The starting design is a 77-residue helical minibinder that lies across the strands of NifT, a putative nitrogen fixation protein from Gammaproteobacteria.

Target sequence: MPSVMLRENEGQLSLYIAKKDLEAMVVSLEHDSSDHWGGRIELDDGSAWYLDPMDKPKLPKTVRVRRA

Starting design: NKSKKEKMLSLMSDPIGHVMEKFQNGEVDSTFMDFVHDLAKSKEFKKGAKMFLKHSKDKKLKDFLKKFLPYLEKLNQ

Computed backbone of the complex, before any changes:
């Protein structure tokens, strides 16, 4: 379960993947509520990941994700 | 169209800044330490970090990174 840094730049959500020193843009986030944020994450490279829902975090934030 | 070097410097500043802020504020939990251990294992990050030290104009991040890279090498032992 890799650790990634979630970040936002000019309204664009992205993931930084430490193991790869690589950034991918989030094109879809399943849950975007203040008290239910996360779920399925689709990246611009076509991959999909899952973040256990949480309260909407202040960004940047390190989280654990798994392949969806 | 930024040069390869400029893109690498931009990519590197956010993870370095995030790590610096967390250590300075004492906000070090297990999820953050997993991220740090992943950085320690990343040859790609270490290569980018060395380039950042050579070419970045951000003195604050460079000073932190000079201490952070030896720390990461110790974590790999």
């Amino acid at each position: 379960m890799p650790s990634v840094m979630l970040r936002e730049n000019e309204g664009q959500l992205s993931l930084y993947i430490a193991k790869k020193d690589l950034e991918a843009m989030v094109v879809s986030l399943e849950h975007d509520s203040s008290d239910h944020w996360g779920g399925r994450i689709e990246l611009d490279d076509g991959s999909a990941w899952y973040l256990d829902p949480m309260d909407k975090p202040k960004l940047p934030k390190t989280v654990r994700v798994r392949r969806a | 169209n930024k040069s390869k070097k400029e893109k690498m410097l931009s990519l590197m500043s956010d993870p370095i800044g995030h790590v610096m802020e967390k250590f300075q504020n004492g906000e070090v939990d297990s999820t953050f330490m997993d991220f740090v251990h992943d950085l320690a294992k990343s040859k790609e990050f270490k290569k980018g970090a060395k380039m950042f030290l050579k070419h970045s104009k951000d003195k604050k991040l460079k000073d932190f990174l000079k201490k952070f890279l030896p720390y990461l090498e110790k974590l790999n032992q």

Every structure here is a model, and every change in binding is predicted from such models rather than measured.

On the binder's first helix, L11 and P15 rest against target Y16, D14 forms a salt bridge with target R7, and H18 hydrogen-bonds to target T62. On the second, T31 and D34 engage target R64, while F35 covers a patch made of the target's S3, V4, M5, Y16, A18 and T62. The third helix reaches target D21.

The first variant combines M12K and F35D. Binder M12, on the first helix, only grazes target D21, whereas F35 sits in the middle of the interface. Computed binding goes down, and the variant cannot be placed reliably on the target. Putting a charge where an aromatic ring covered a largely nonpolar patch is a likely cause, though M12K may contribute. The start remains the working design.

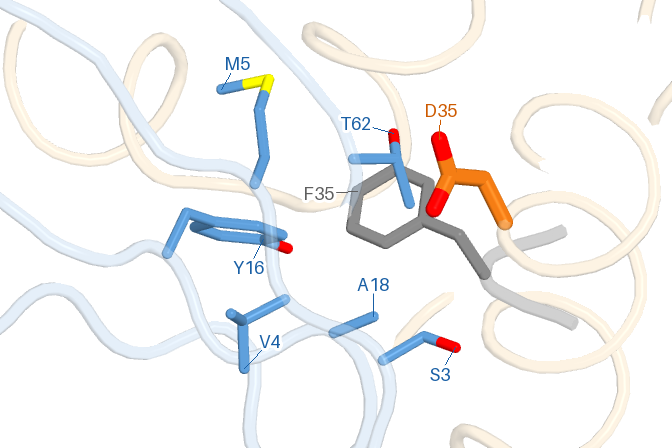
F35D laid onto the earlier pose, with the old side chain in gray, the new one in orange, and target S3, V4, M5, Y16, A18 and T62 in blue. Each close-up shows one of several predicted models, with close polar atoms joined by dashes; the text follows the consensus of the predictions, so the two can differ.

T31V and F32L change neighbors on the second helix. Binder T31 lies against target T62, V63 and R64 and hydrogen-bonds to that arginine, while F32 just brushes T62. Computed binding goes up, and both mutations enter the working design. V31 keeps the same packing, gives up the bond to R64, and makes a backbone hydrogen bond to target S3. L32 stays marginal, and binder P15 gains contact with target M5. Valine has threonine's shape without the hydroxyl and may suit this spot better, but the two mutations' effects cannot be separated.

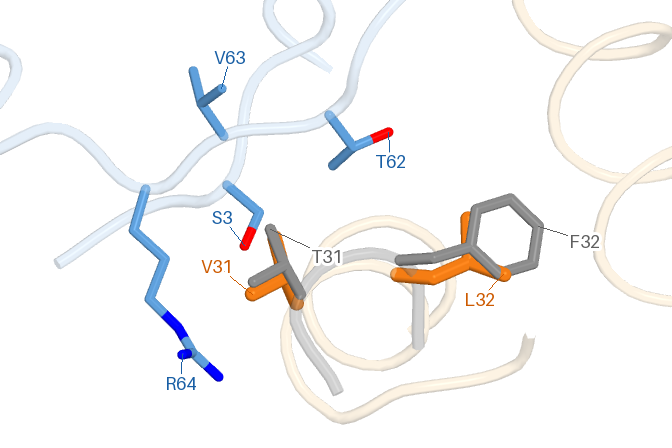
T31V and F32L beside target S3, T62, V63 and R64.

On the third helix, E44D shortens an acidic side chain that skims target K20 and D21. Computed binding falls sharply, so the mutation is dropped. No dependable bound arrangement emerges, and the light contacts of E44 do not explain so large a loss.

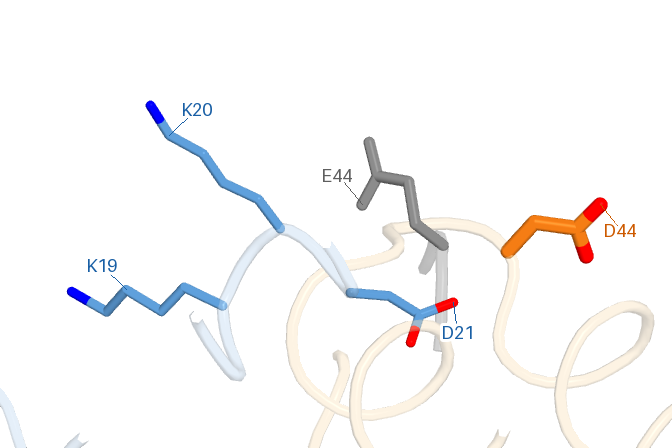
E44D laid onto the earlier pose, near target K19, K20 and D21.

F35W enlarges the ring covering the patch around target M5 and Y16, while S42K changes a loop residue now in faint contact with target A18, K19 and D21. The pair takes computed binding far down and leaves the binder's position uncertain. Tryptophan may be too bulky for the patch, or the new lysine may repel target K19. Neither is kept.

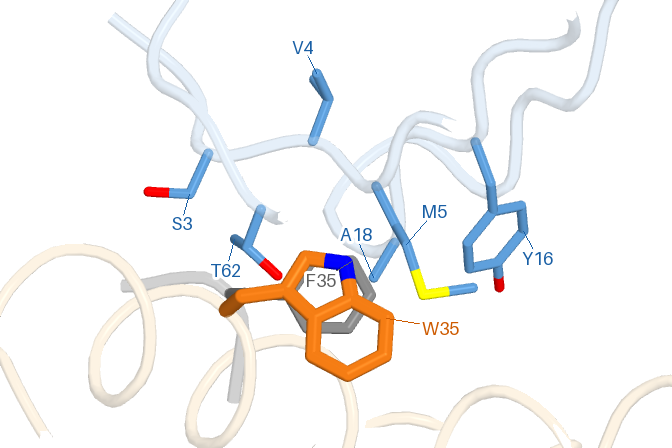
F35W among target S3, V4, M5, Y16, A18 and T62.

Another variant pairs P15T with E44D. Binder P15 rests on target M5 and Y16, and E44 still skims target K20 and D21. Computed binding rises sharply, and both mutations are carried forward. T15 keeps the M5 contact, and D44 lies against D21 despite their like charges. Target R7 gains hydrogen bonds from binder S10 and packing from binder L11. Since E44D alone was harmful, P15T appears to make the difference, at least in this pairing. Removing proline may let the first helix settle closer to target R7.

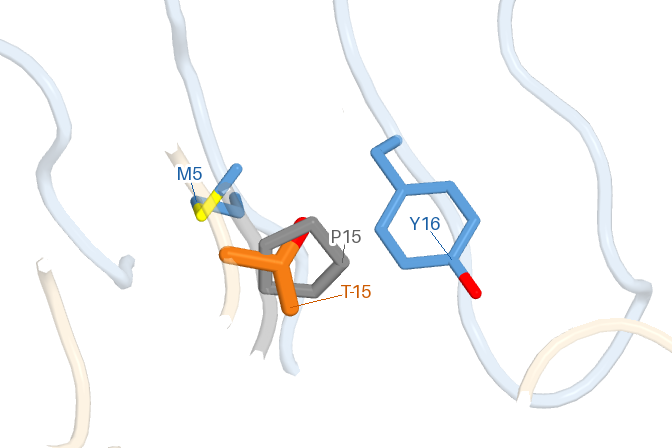
P15T with target M5 and Y16.

D29S removes a charge from a binder loop position that has no lasting contact with the target. The result is a large drop in computed binding, with no convincing placement of the binder, so D29 stays. Interface contacts offer no explanation. Aspartates just ahead of a helix often stabilize its first turn, and this one might support the second helix.

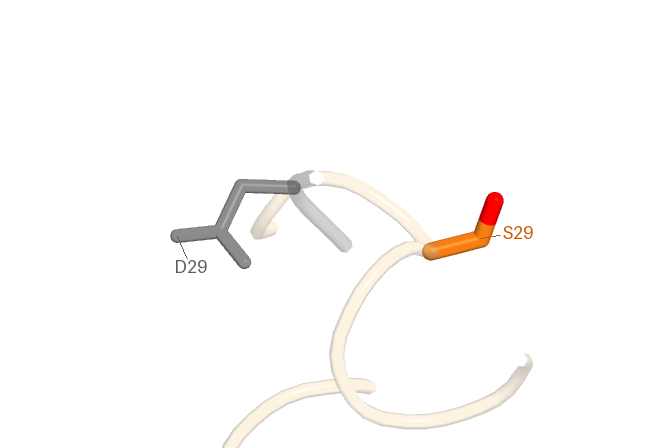
D29S laid onto the earlier pose, with no target residue close enough to draw.

T15Y puts an aromatic ring where the binder's threonine meets target M5. Computed binding drops steeply, and the working design keeps T15. The tyrosine reaches both M5 and Y16 of the target, and binder S42 gains a hydrogen bond to Y16. However, binder L11 loses its contact with Y16, and S10 loses its backbone bond to target R7. The larger ring seems to win its place by displacing useful neighbors.

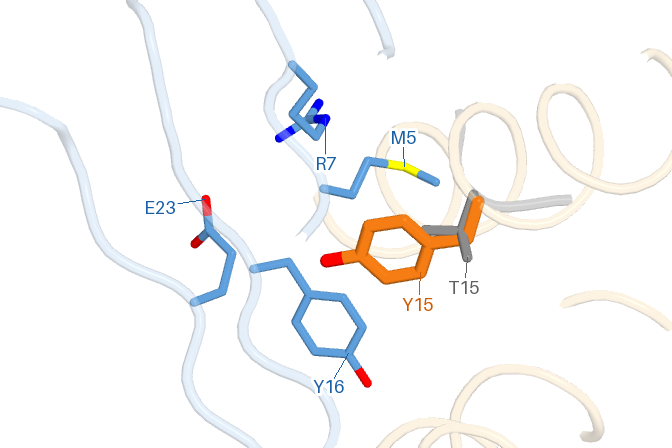
T15Y with target M5, R7, Y16 and E23.

Early in the first helix, K5A trims a lysine that makes no consistent target contact. Computed binding goes up, and A5 joins the working design. The alanine also stays off the target, but binder D14 now nestles against target R7 and P60, while binder S10 loses its backbone bond to R7. The benefit is presumably indirect, perhaps arising from alanine's strong preference for helices.

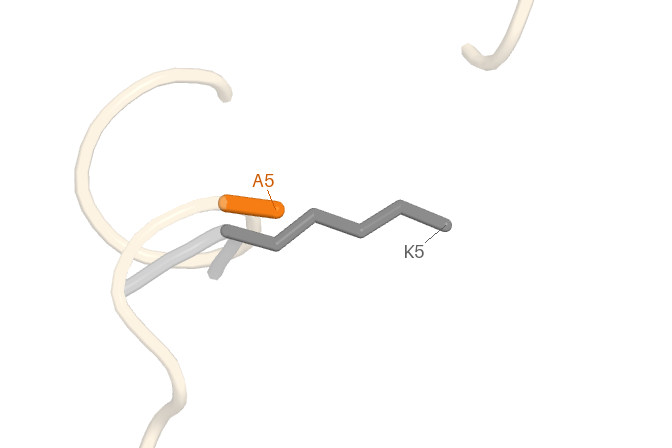
K5A, with no target residue near enough to be shown.

F45Y adds a hydroxyl to a third-helix ring that only brushes target Y16 and D21. Computed binding goes down a long way, no clear pose is found, and F45 is retained. Such slight contacts do not account for the loss. The ring may help hold the binder's own helices together, where a polar group would be costly.

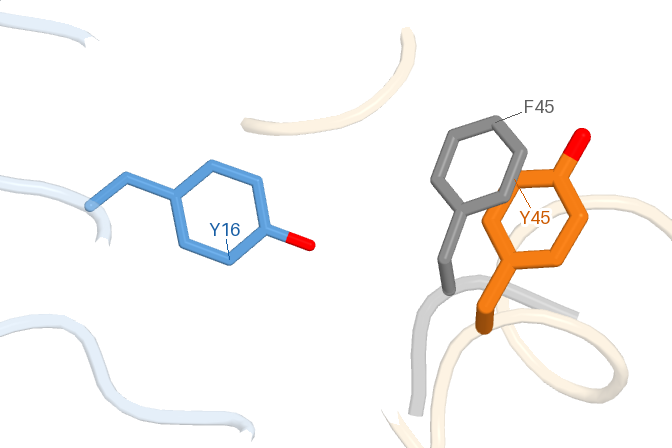
F45Y laid onto the earlier pose, beside target Y16.

Next door, D44Y replaces an aspartate that sits against target D21, making a backbone hydrogen bond but also bringing negative charges together. Computed binding is essentially unchanged, and D44 remains in the working design. Y44 lies against target Y16 and D21 without the repulsion or the hydrogen bond, so gains and losses may cancel.

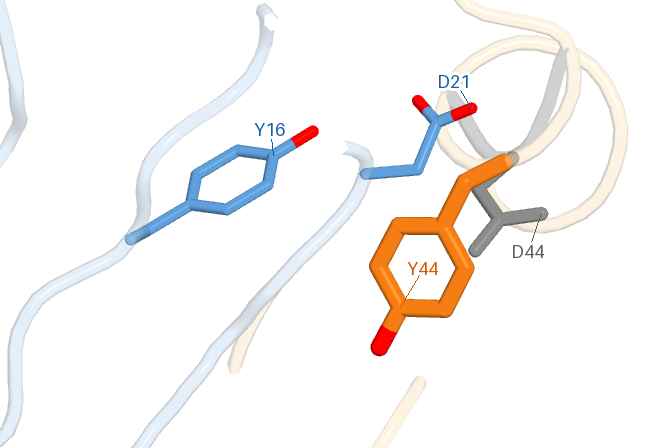
D44Y with target Y16 and D21.

L11K and D14E come together on the first helix. Binder L11 touches target R7, Y16 and E23, while D14 touches target P60 and forms a salt bridge with R7. Computed binding declines, and the pair is set aside. K11 makes a salt bridge with E23 and a backbone bond to R7 but leaves Y16. E14 keeps its packing without the salt bridge. Elsewhere in the binder, T15 gains a hydrogen bond to target R7, S10 loses its own, and H18 loses bonds to target P60 and T62. The new charge pair apparently cannot repay the disturbance to this network.

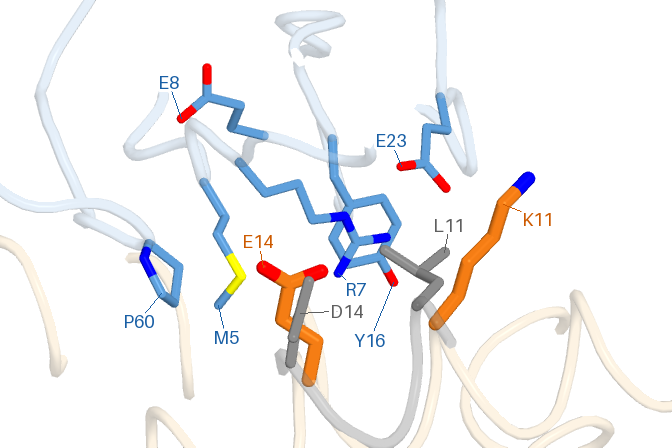
L11K and D14E with target M5, R7, E8, Y16, E23 and P60.

On the second helix, L39K changes a leucine that leans on target Y16. This lowers computed binding, so L39 stays. The lysine hydrogen-bonds to Y16 and also reaches target A18, but the first helix sheds packing against target M5, R7 and E23, and binder K22 ends up near the like charge of target K61. A local gain may be outweighed by shifts across the interface.

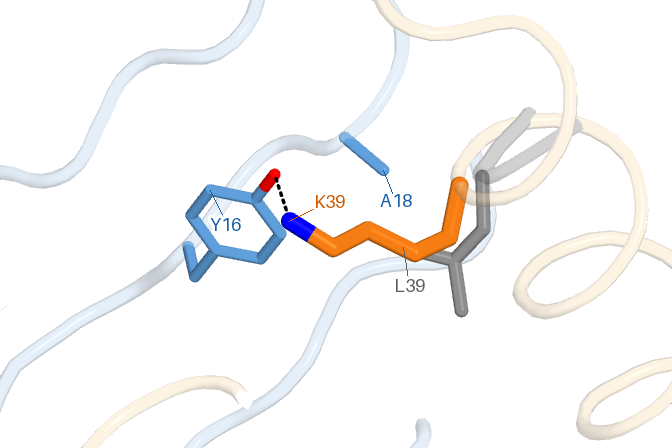
L39K beside target Y16 and A18.

T15W and D34Y introduce large rings where the binder touches target M5 and forms a salt bridge with target R64, respectively. Computed binding falls heavily, and neither is adopted. W15 still meets M5 and Y34 lies against R64, but the salt bridge is gone, as are the hydrogen bonds from binder S30 to R64. Losing that polar grip is a plausible cause, as is excess bulk at position 15.

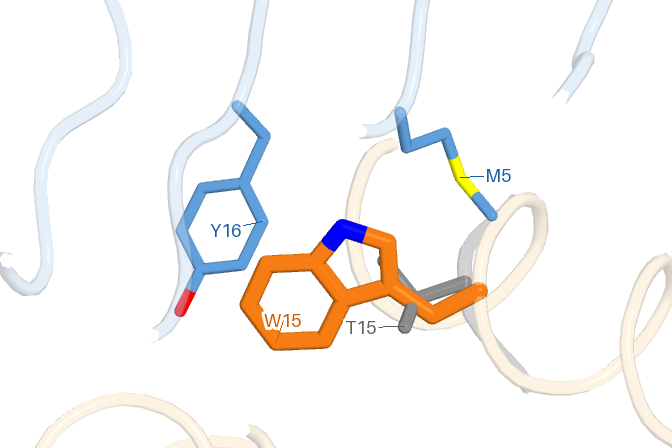
T15W with target M5 and Y16.

D34T and F45I alter the same salt-bridging aspartate and the phenylalanine at the fringe of target Y16 and D21. Computed binding is much lower, with no trustworthy model of the complex, and the working design stands. Threonine cannot supply a charge to pair with target R64, and isoleucine may fill the ring's space poorly. Either could be responsible.

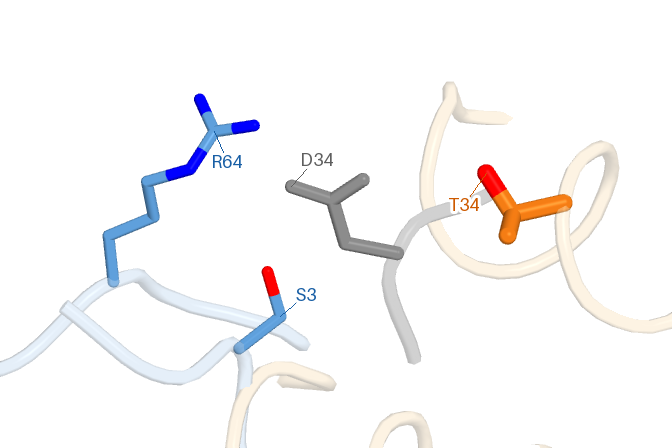
D34T laid onto the earlier pose, near target S3 and R64.

K2R and D38E both preserve charge. Binder K2, near the start of the chain, forms a salt bridge with target E10, and D38 on the second helix fits against target A18 and K19. Computed binding plunges, the binder finds no well-defined position, and both mutations are discarded. Side-chain length and shape seem to matter at one or both sites.

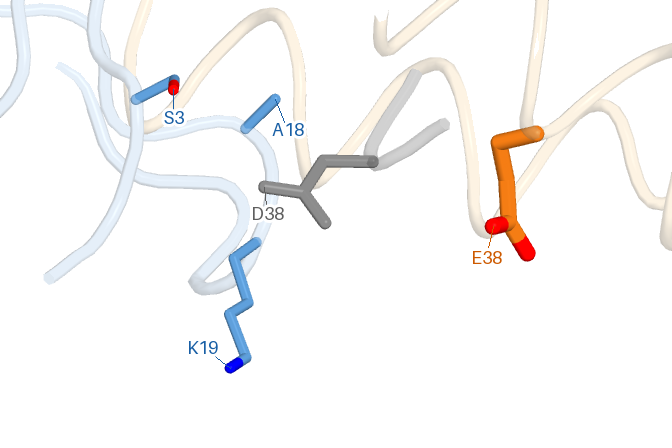
D38E laid onto the earlier pose, with target S3, A18 and K19.

F35V and L39Y move the aromatic bulk one turn along the second helix. Binder F35 spans its broad patch, and L39 touches target Y16. Computed binding goes down by a wide margin, so the working design is unchanged. V35 reaches only target S3, V4 and T62, giving up M5, Y16 and A18, while Y39 simply keeps the Y16 contact. Binder D34 gains a hydrogen bond to target S3, but H18 loses one to target T62. Valine is probably too small for the patch, though the tyrosine may share the blame.

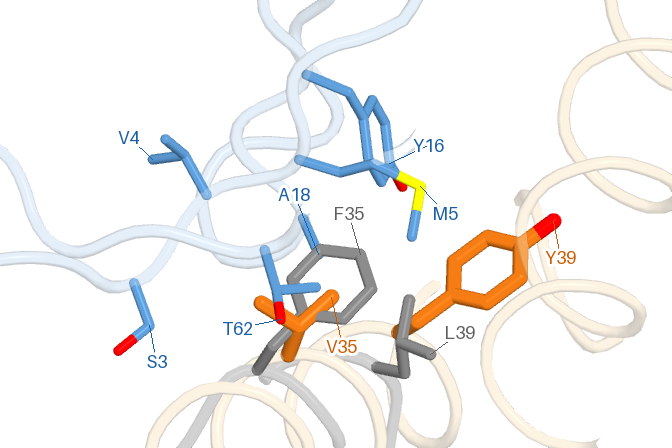
F35V and L39Y with target S3, V4, M5, Y16, A18 and T62.

The best design overall carries K5A, P15T, T31V, F32L and E44D. Its computed binding is far above that of the start, and its interface is predicted with confidence.

Final design: NKSKAEKMLSLMSDTIGHVMEKFQNGEVDSVLMDFVHDLAKSKDFKKGAKMFLKHSKDKKLKDFLKKFLPYLEKLNQ

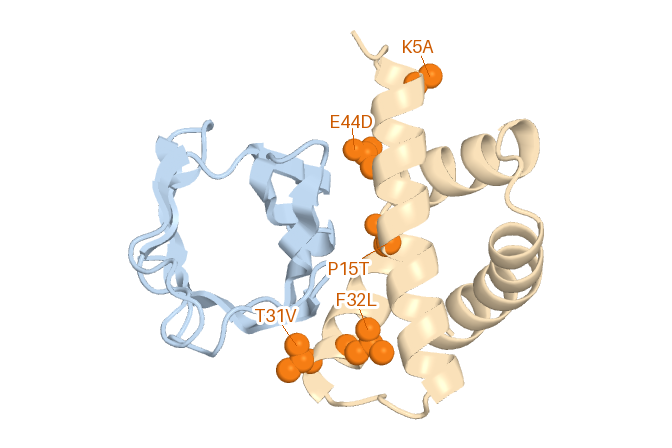
The whole final complex, with the target in pale blue, the binder in pale orange, and side chains that differ from the start as orange spheres.

Against NifT, the predictions favor a nonpolar center with well-fitted polar contacts around it. At the center, phenylalanine at binder position 35 covers the patch around target M5 and Y16, supported by leucines at 11 and 39 and compact residues at 15 and 31, here threonine and valine. Around it, binder D14 and S10 hold target R7, while binder D34 and S30 hold target R64. The binder's H18 bonds to target P60 and T62, its K2 pairs with target E10, and its D38 fits against target A18 and K19.

Position 44 accepts aspartate or tyrosine once T15 is present. The predictions also favor A5, D29 and F45 in the binder, although these make little or no target contact. Bearing in mind that many mutations were tried only in pairs, the changes to avoid are large rings at 15, lysines at 11 or 39, replacing the aspartates at 14, 34 and 38, and a charged, smaller or larger side chain at 35.